Nanobody designs against an NrdH-redoxin from Chloroflexota

Target sequence: MARSFPVGRVDLSKEVVKLRKVKLYALSTCGWCRKTKRFLDANNVDYEYEYVDLLTGNDKVRALAEVEQYNPRKSFPTVVVQNGDTHVVIGYKESRLREVLGL

Starting nanobody, numbered sequentially along the chain: QVQLQESGGGLVQAGGSLRLSCAASGSIFRMGNMGWYRQAPGKQRELVAHSISEDNIKYADSVKGRFTISRDNAKNTVYLQMNSLKPEDTAVYYCNALLRLSEDYGRYYWGQGTQVTVSS

In silico complex, binder last:
């Protein structure tokens, strides 16, 4: 049975976990991107990913605009975690990913 | 400081030709995928030509047969040869390139744009 919280407060921690979104922006030939994807897979993280270097036309313009919104340098990998707040992990950073993802 | 710089734009009469260049400068391991995009006033930026590899090149239908993308990896430069230019080709042309900064790391860059104006 989950513990009750004080009257007048919603348990946002549980609701935020249920609504968490994780997206990896990657390059198909990037070593840090492969390591990041491997890390997420090994820890059974539910995430979406895009290989931005394999996109063309409007899809590439959209994806680069999305990356730039979170990471103005448009570098890869870029992981975006949204759980009520937005957290961005740029590069291959296992310690930061564990912290942001609660692992 | 790594950056992309376009050049070669200008004013040309219909039927004429221009060659755009996009040179990458700074400490670069190598160039990756690249492309040319354009944006006319009041319109969305659109693909003109994109090179994923030597064997995977795509052109917008409106420029096929008239425009040719190419690259010189030794000079870290990508080109757009534009022949048989039409007034509807008038736009700011942007270079987009993936620049590898190491074996493990790369970034996409947009150039600042170069104006191409084709008069009737």
């Amino acid at each position: 049975m989950a513990r009750s919280f004080p009257v007048g407060r919603v348990d946002l921690s549980k609701e935020v976990v249920k609504l968490r979104k994780v997206k990896l922006y990657a390059l198909s030939t990037c070593g840090w991107c492969r390591k990041t994807k491997r890390f997420l897979d090994a820890n059974n993280v539910d995430y979406e990913y895009e290989y931005v270097d394999l996109l063309t036309g409007n899809d590439k313009v959209r994806a680069l605009a999305e990356v730039e919104q979170y990471n103005p340098r448009k570098s890869f990998p870029t992981v975006v975690v949204q759980n009520g707040d937005t957290h961005v992990v740029i590069g291959y950073k296992e310690s930061r990913l564990r912290e942001v993802l609660g692992l | 400081q790594v950056q992309l710089q376009e050049s070669g734009g200008g004013l040309v009469q219909a039927g004429g030709s221009l060659r755009l260049s996009c040179a990458a400068s700074g400490s670069i391991f190598r160039m990756g995928n690249m492309g040319w995009y354009r944006q006319a006033p009041g319109k969305q930026r659109e693909l003109v030509a994109h090179s994923i590899s030597e064997d995977n090149i795509k052109y917008a239908d409106s420029v096929k047969g008239r425009f040719t993308i190419s690259r010189d990896n030794a000079k870290n430069t990508v080109y757009l040869q534009m022949n048989s230019l039409k007034p509807e080709d008038t736009a700011v042309y942007y270079c987009n390139a993936l620049l590898r900064l190491s074996e493990d790391y790369g970034r996409y860059y947009w150039g600042q744009g170069t104006q191409v104006t084709v008069s009737s």

All structures and binding effects described here were inferred by computation, not observed in experiments.

1. The binder bearing R100→M was predicted to outperform the starting design. In CDR3, R100 had only grazed target T29 and C30, whereas methionine rested against C30, and binder D104 gained a backbone hydrogen bond with target W32. An uncharged, flexible side chain probably suited the cysteine better. This mutant became the template, the design on which further substitutions were made.

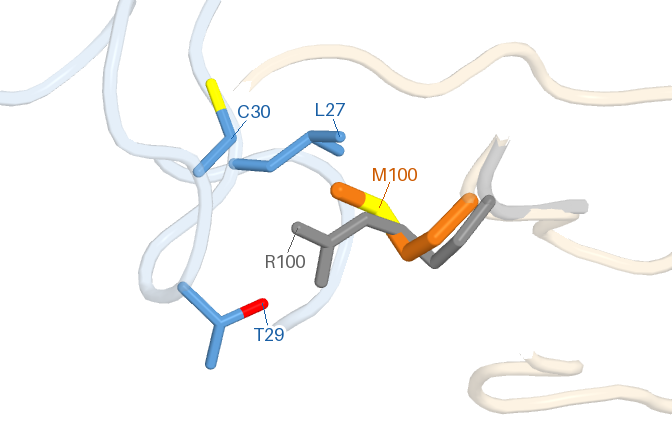
R100→M near target L27, T29 and C30, with the old side chain gray, the new one orange and target residues blue. The close-ups each come from a single predicted structure, whose polar contacts are dashed; some don't hold up in repeat predictions, and the text doesn't count them.

2. The computed consequence of E103→N with R107→L was much weaker binding. In CDR3, E103 had shared a backbone hydrogen bond with target G31, while R107 had bonded to the backbone of target R73 and lain along R73, K74 and S75. The nanobody adopted another pose, with N103 bonding to target L101 and G102, and L107 meeting target V16. Neither substitution could be blamed separately.

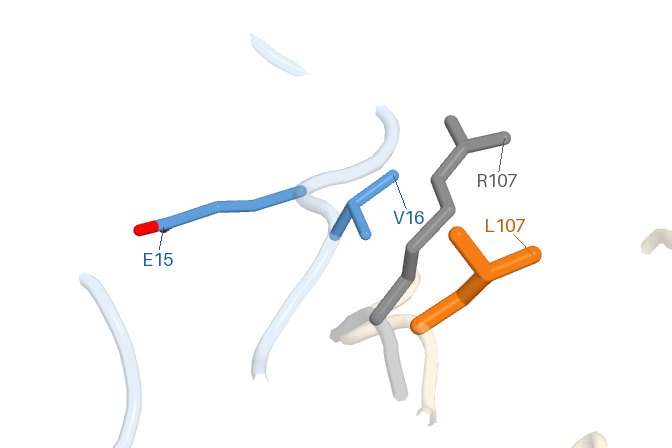
R107→L near target E15 and V16, with the template laid onto the mutant's pose.

3. For N96→R, the prediction came down to poorer binding. N96, in CDR3, had sat at the edge of contact with target K60 and L64; in the altered pose, arginine only brushed target T86. A long, positive side chain may have been unwelcome near K60.

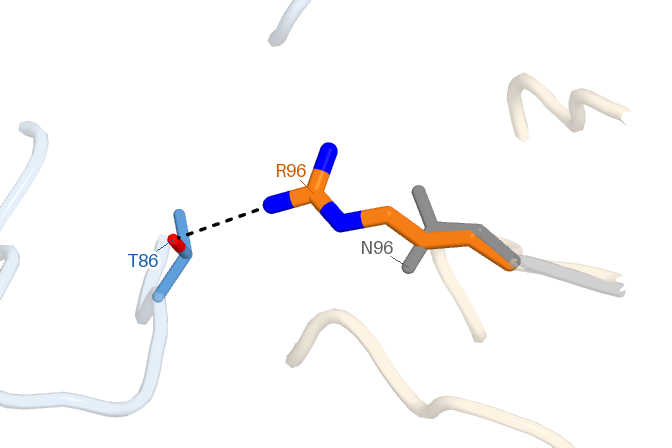
N96→R near target T86, with the template laid onto the mutant's pose.

4. The K58→G, D104→P mutant was expected to bind far more weakly than the template, and no reliable pose emerged. K58 in CDR2 had hardly reached target T56, but D104 had contacted target G31 and W32 and bonded to the W32 backbone. Proline lacks an amide hydrogen and restricts the chain, which could have disrupted that bond, though the glycine may also have contributed.

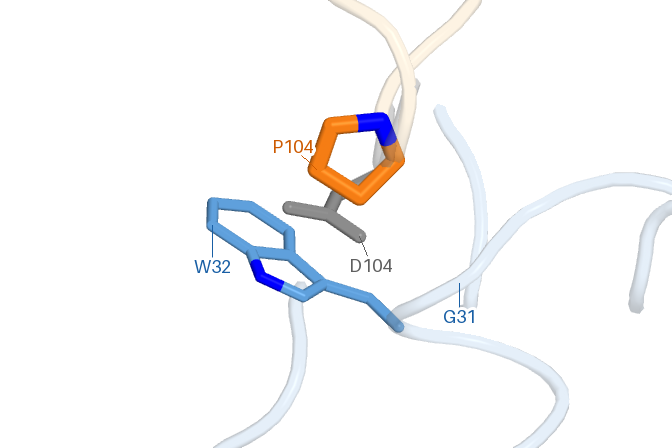
D104→P near target G31 and W32, with the mutant laid onto the template's pose.

5. Versus the template, the E103→Q, G106→K mutant was probably a much weaker binder. Both CDR3 positions had made backbone hydrogen bonds, E103 with target G31 and G106 with target F76, and the mutant could not be placed with confidence. Glutamine resembles glutamate in size, so lysine in place of glycine seemed the likelier cause.

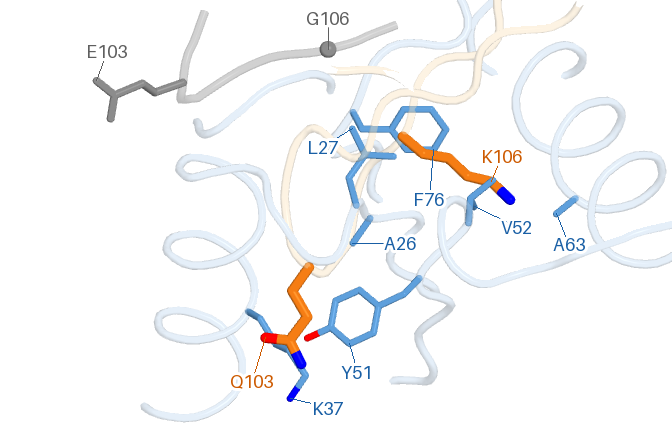
G106→K and E103→Q laid onto the template's pose, with target residues including L27, V52 and F76.

6. The binder bearing R30→N and G106→A was predicted to fall far short of the template, and its pose was uncertain. R30 in CDR1 had made only glancing contact with target T29. Suspicion therefore fell on the methyl group added where G106 bonded to target F76, although this pair could not establish that.

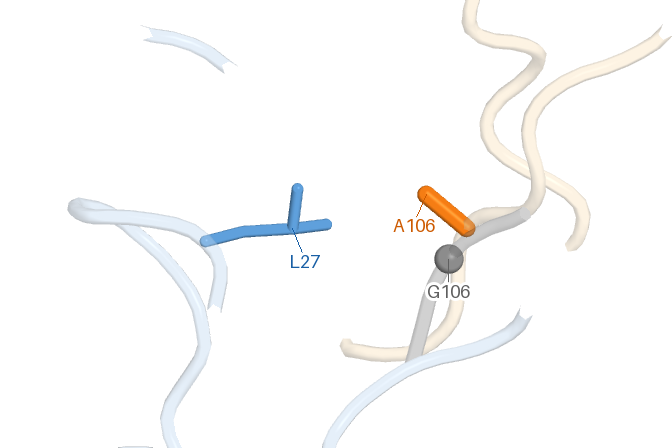
G106→A beside target L27.

7. The modelled effect of Y105→R was weakened binding. The CDR3 tyrosine had lain against target W32 and S75, and arginine kept only the W32 contact. An aromatic ring probably fitted between the two better, and added positive charge may have been a liability near the target's R73 and K74.

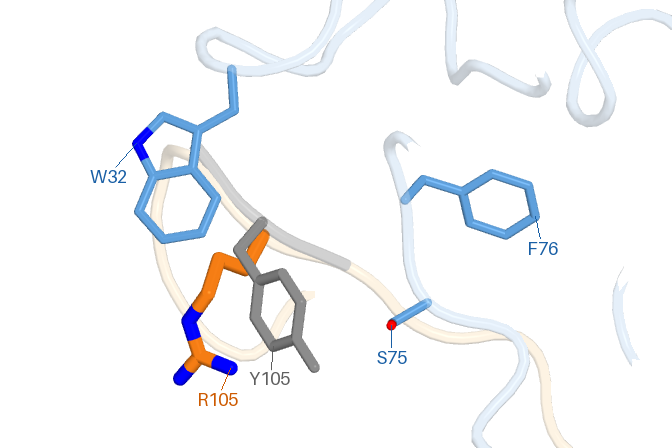
Y105→R with target W32, S75 and F76.

8. The verdict on H50→S with L98→F was much poorer predicted binding. H50 in CDR2 had touched target T56 and hydrogen-bonded to target K60, while L98 in CDR3 had met target L27. No dependable pose remained. Serine may have been too short, phenylalanine too bulky, or both.

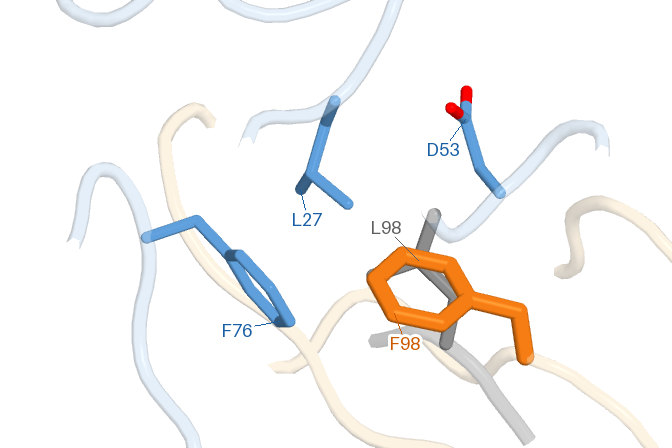
L98→F with target L27, D53 and F76.

9. For the G106→D mutant, binding was expected to be far weaker than the template's. This substitution alone left no convincing pose. Glycine takes little room and allows unusual backbone angles, and either property could have let the loop approach closely enough to bond with the backbone of target F76.

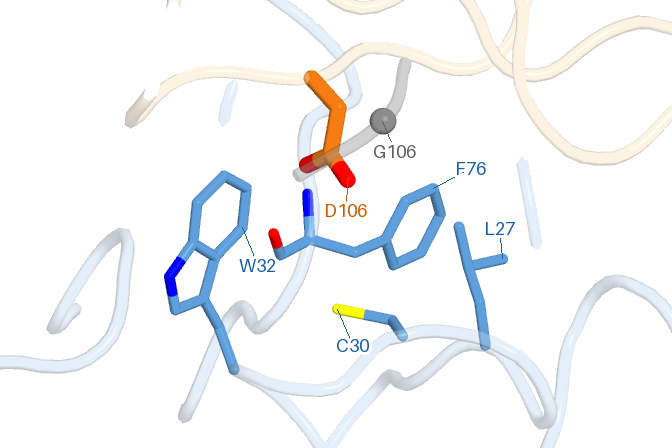
G106→D with target L27, C30, W32 and F76.

10. Against the template, the L98→F, Y108→M mutant was likely to be much the weaker binder. L98 had touched target L27. Y108 in CDR3 had nestled among target L27, V52, D53, K60, L64 and F76, hydrogen-bonding to K60 and the K74 backbone. The nanobody shifted, bringing F98 to target Y70 and V88, and M108 to target T86. Methionine offers neither tyrosine's ring nor its hydroxyl, but its share of the loss was unresolved.

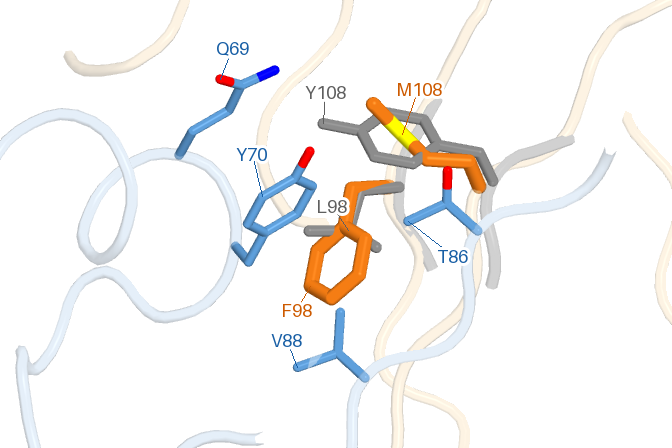
Y108→M and L98→F near target Q69, Y70, T86 and V88, with the template laid onto the mutant's pose.

11. The binder bearing D104→Y and Y105→V was predicted to underperform the template badly. Both new residues touched target W32, but their contacts with G31 and S75 and the backbone bond to W32 disappeared. Binder G106 and R107 also lost their bonds to target F76 and R73, and binder Y108 left target D53. Together, the substitutions apparently unseated much of CDR3.

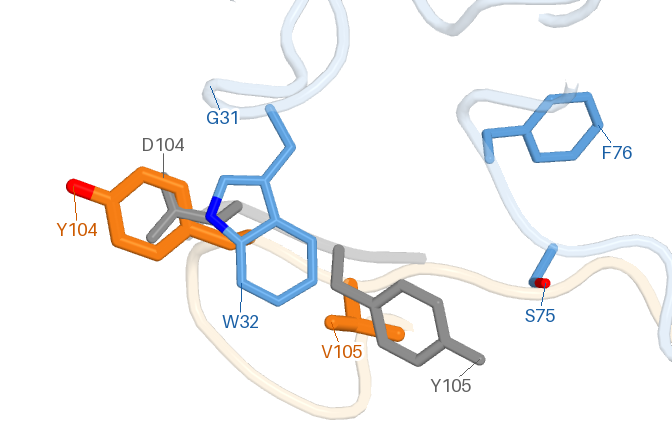
D104→Y and Y105→V with target G31, W32, S75 and F76.

12. The predicted result of G106→A alone was greatly weakened binding. Where glycine had bonded to target F76, even a methyl group left no trustworthy pose. This sufficed to account for mutant 6 and suggested that shape or backbone freedom mattered here, regardless of charge.

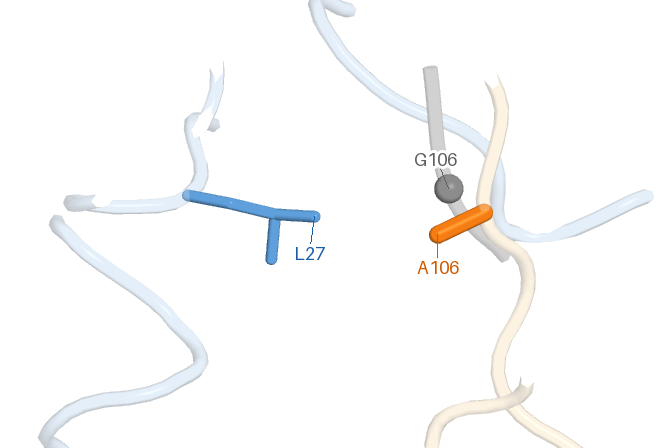
G106→A next to target L27.

13. For D104→Q with G106→D, the calculations pointed to much poorer binding. The template's backbone bonds from these positions to target W32 and F76 gave way to an undetermined pose. G106→D had done as much alone, so little could be learned about the glutamine.

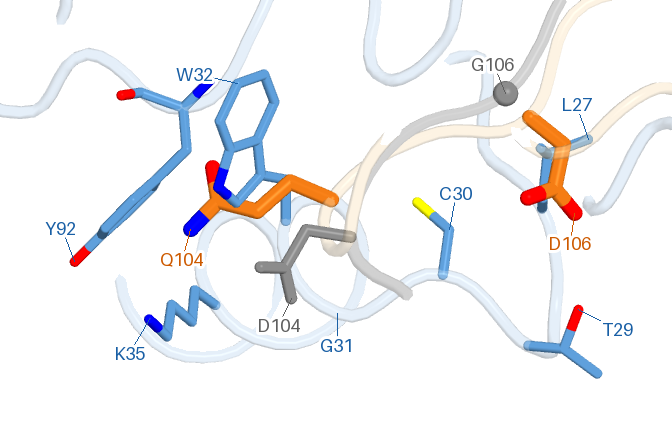
D104→Q and G106→D laid onto the template's pose, with target residues including C30, G31 and W32.

14. The L98→F mutant was expected to bind much less well than the template, and it had no well-defined pose. The space beside target L27 apparently accepted a branched aliphatic side chain but not a rigid ring. This substitution could have accounted for mutants 8 and 10, leaving the effects of H50→S and Y108→M unknown.

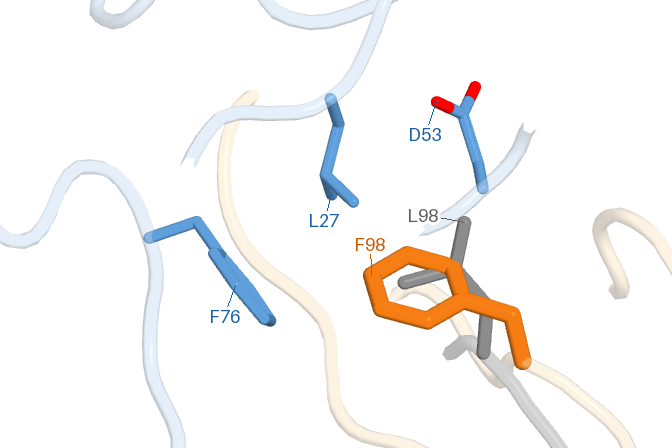
L98→F beside target L27, D53 and F76.

15. Versus the template, the N33→D mutant was probably a far stronger binder. In CDR1, N33 had hydrogen-bonded to the backbone of target D53. Aspartate stayed against D53 and formed a salt bridge with target K60, the likely source of the gain, since it added complementary charge without bulk. Binder H50 moved its hydrogen bond from K60 to target T56 while still touching K60, binder K58 settled against T56, and binder Y108 lost contact with D53. This mutant became the template.

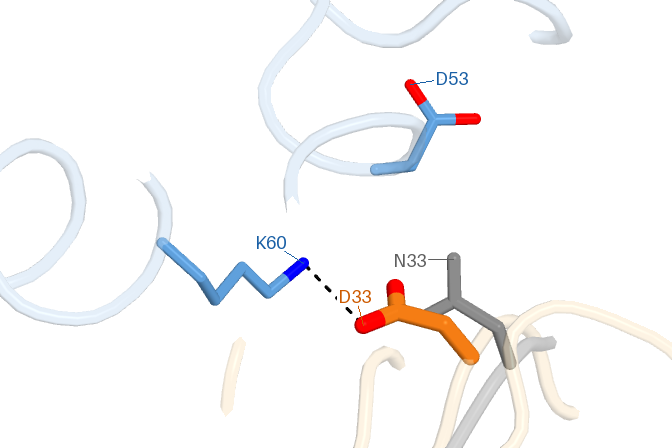
N33→D with target D53 and K60.

16. The binder bearing E103→P was predicted to perform like the template. Proline preserved the backbone hydrogen bond with target G31, suggesting that the glutamate side chain had contributed little. The template was left unchanged.

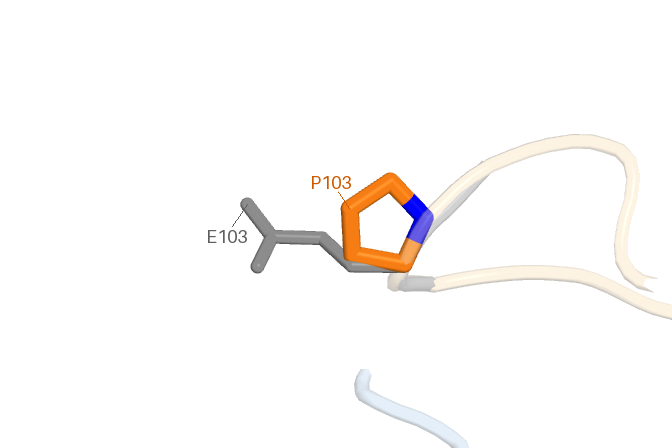
Close-up of E103→P, with no target residue near enough to be drawn.

17. The computed consequence of Y108→W was much weaker binding. Tryptophan kept the backbone bond to target K74 and lay against target D53, K60, L64, K74 and F76, but lost tyrosine's V52 contact and hydrogen bond to K60. Binder H50 also lost its bond to target T56, and framework W110 parted from K74. The larger ring, lacking a hydroxyl, probably fitted poorly and displaced its neighbours.

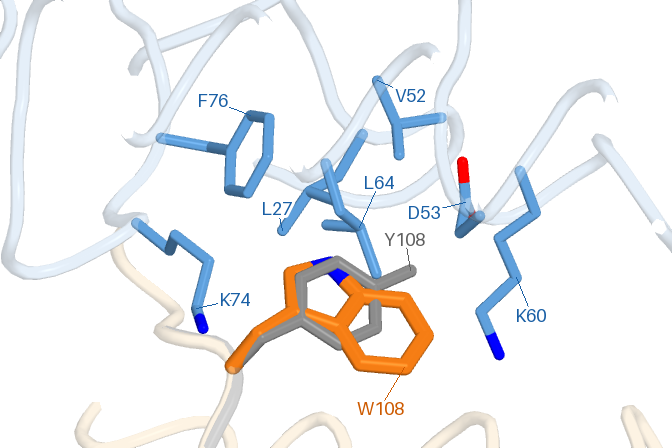
Y108→W with target residues including V52, D53, K60, L64, K74 and F76.

18. For K58→N with E103→P, the prediction was improved binding. N58 still touched target T56, and P103 kept the bond to target G31. Binder L47, I52 and Y108 gained contacts with target V61, L54 and K74 respectively, while binder H50 let go of T56. Because proline alone had been neutral, the gain seemed to depend on N58, at least alongside P103. Its own contact did not explain why, although removing a positive charge near target K60 may have helped. Both substitutions entered the template.

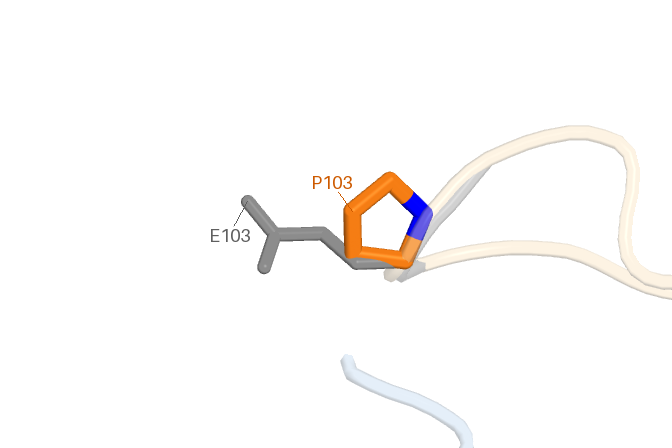
E103→P in the double mutant, with no target residue close enough to be drawn.

19. For the D33→G mutant, binding was expected to be far weaker than the template's. Glycine made no stable target contact, giving up both D53 and the K60 salt bridge. In the framework, L47 slid from target K60 and V61 to G57, and Y37 met V61; binder Y108 lost its side-chain contact with target K74. The loss supported the inference that D33 anchored this side of the interface.

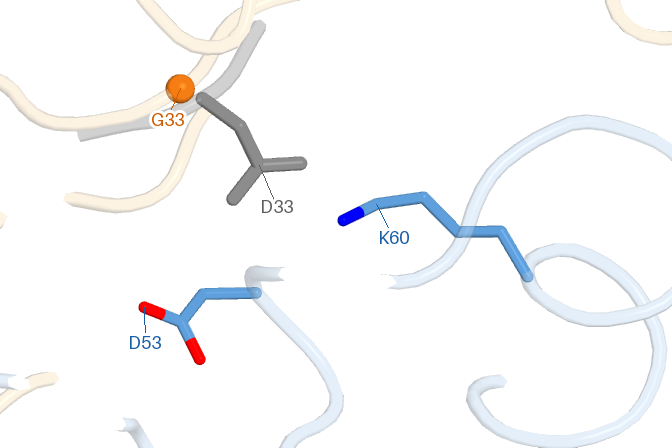
D33→G with target D53 and K60.

The best design overall was mutant 18, which carried N33→D, K58→N, R100→M and E103→P. It had a confidently modelled interface and was predicted to bind far better than the starting nanobody.

Final sequence: QVQLQESGGGLVQAGGSLRLSCAASGSIFRMGDMGWYRQAPGKQRELVAHSISEDNINYADSVKGRFTISRDNAKNTVYLQMNSLKPEDTAVYYCNALLMLSPDYGRYYWGQGTQVTVSS

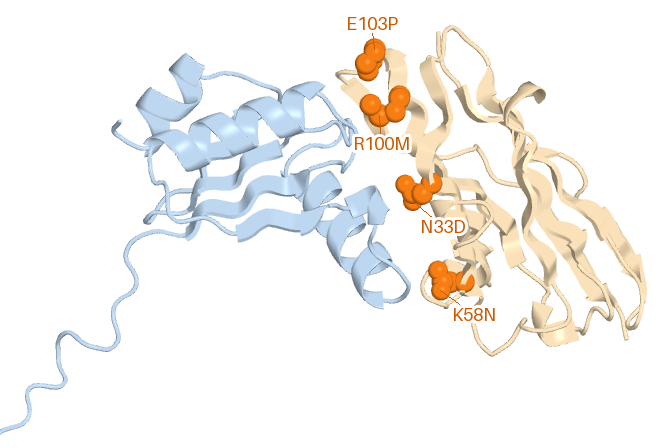
The final complex, with the target pale blue, the binder pale orange and the side chains that differ from the start as orange spheres.

For this target, the predictions favored a CDR3 held by backbone hydrogen bonds from binder positions 103, 104, 106, 107 and 108 to target G31, W32, F76, R73 and K74 respectively. Position 106 called for glycine, while 103 accepted glutamate or proline. The preferred side chains were leucine at 98 against target L27, methionine at 100 against C30, and tyrosine at 105 against W32 and S75. Around target K60, the models favored aspartate at 33 for a salt bridge, tyrosine at 108 for a hydrogen bond and a fit among V52, L64 and F76, and asparagine at 58 beside T56, tested only with P103.

The predictions argued against a side chain at 106, phenylalanine at 98, tryptophan at 108, glycine at 33 and arginine at 96 or 105. Binder D104 and R107 seemed worth keeping, although they were replaced only in double mutants.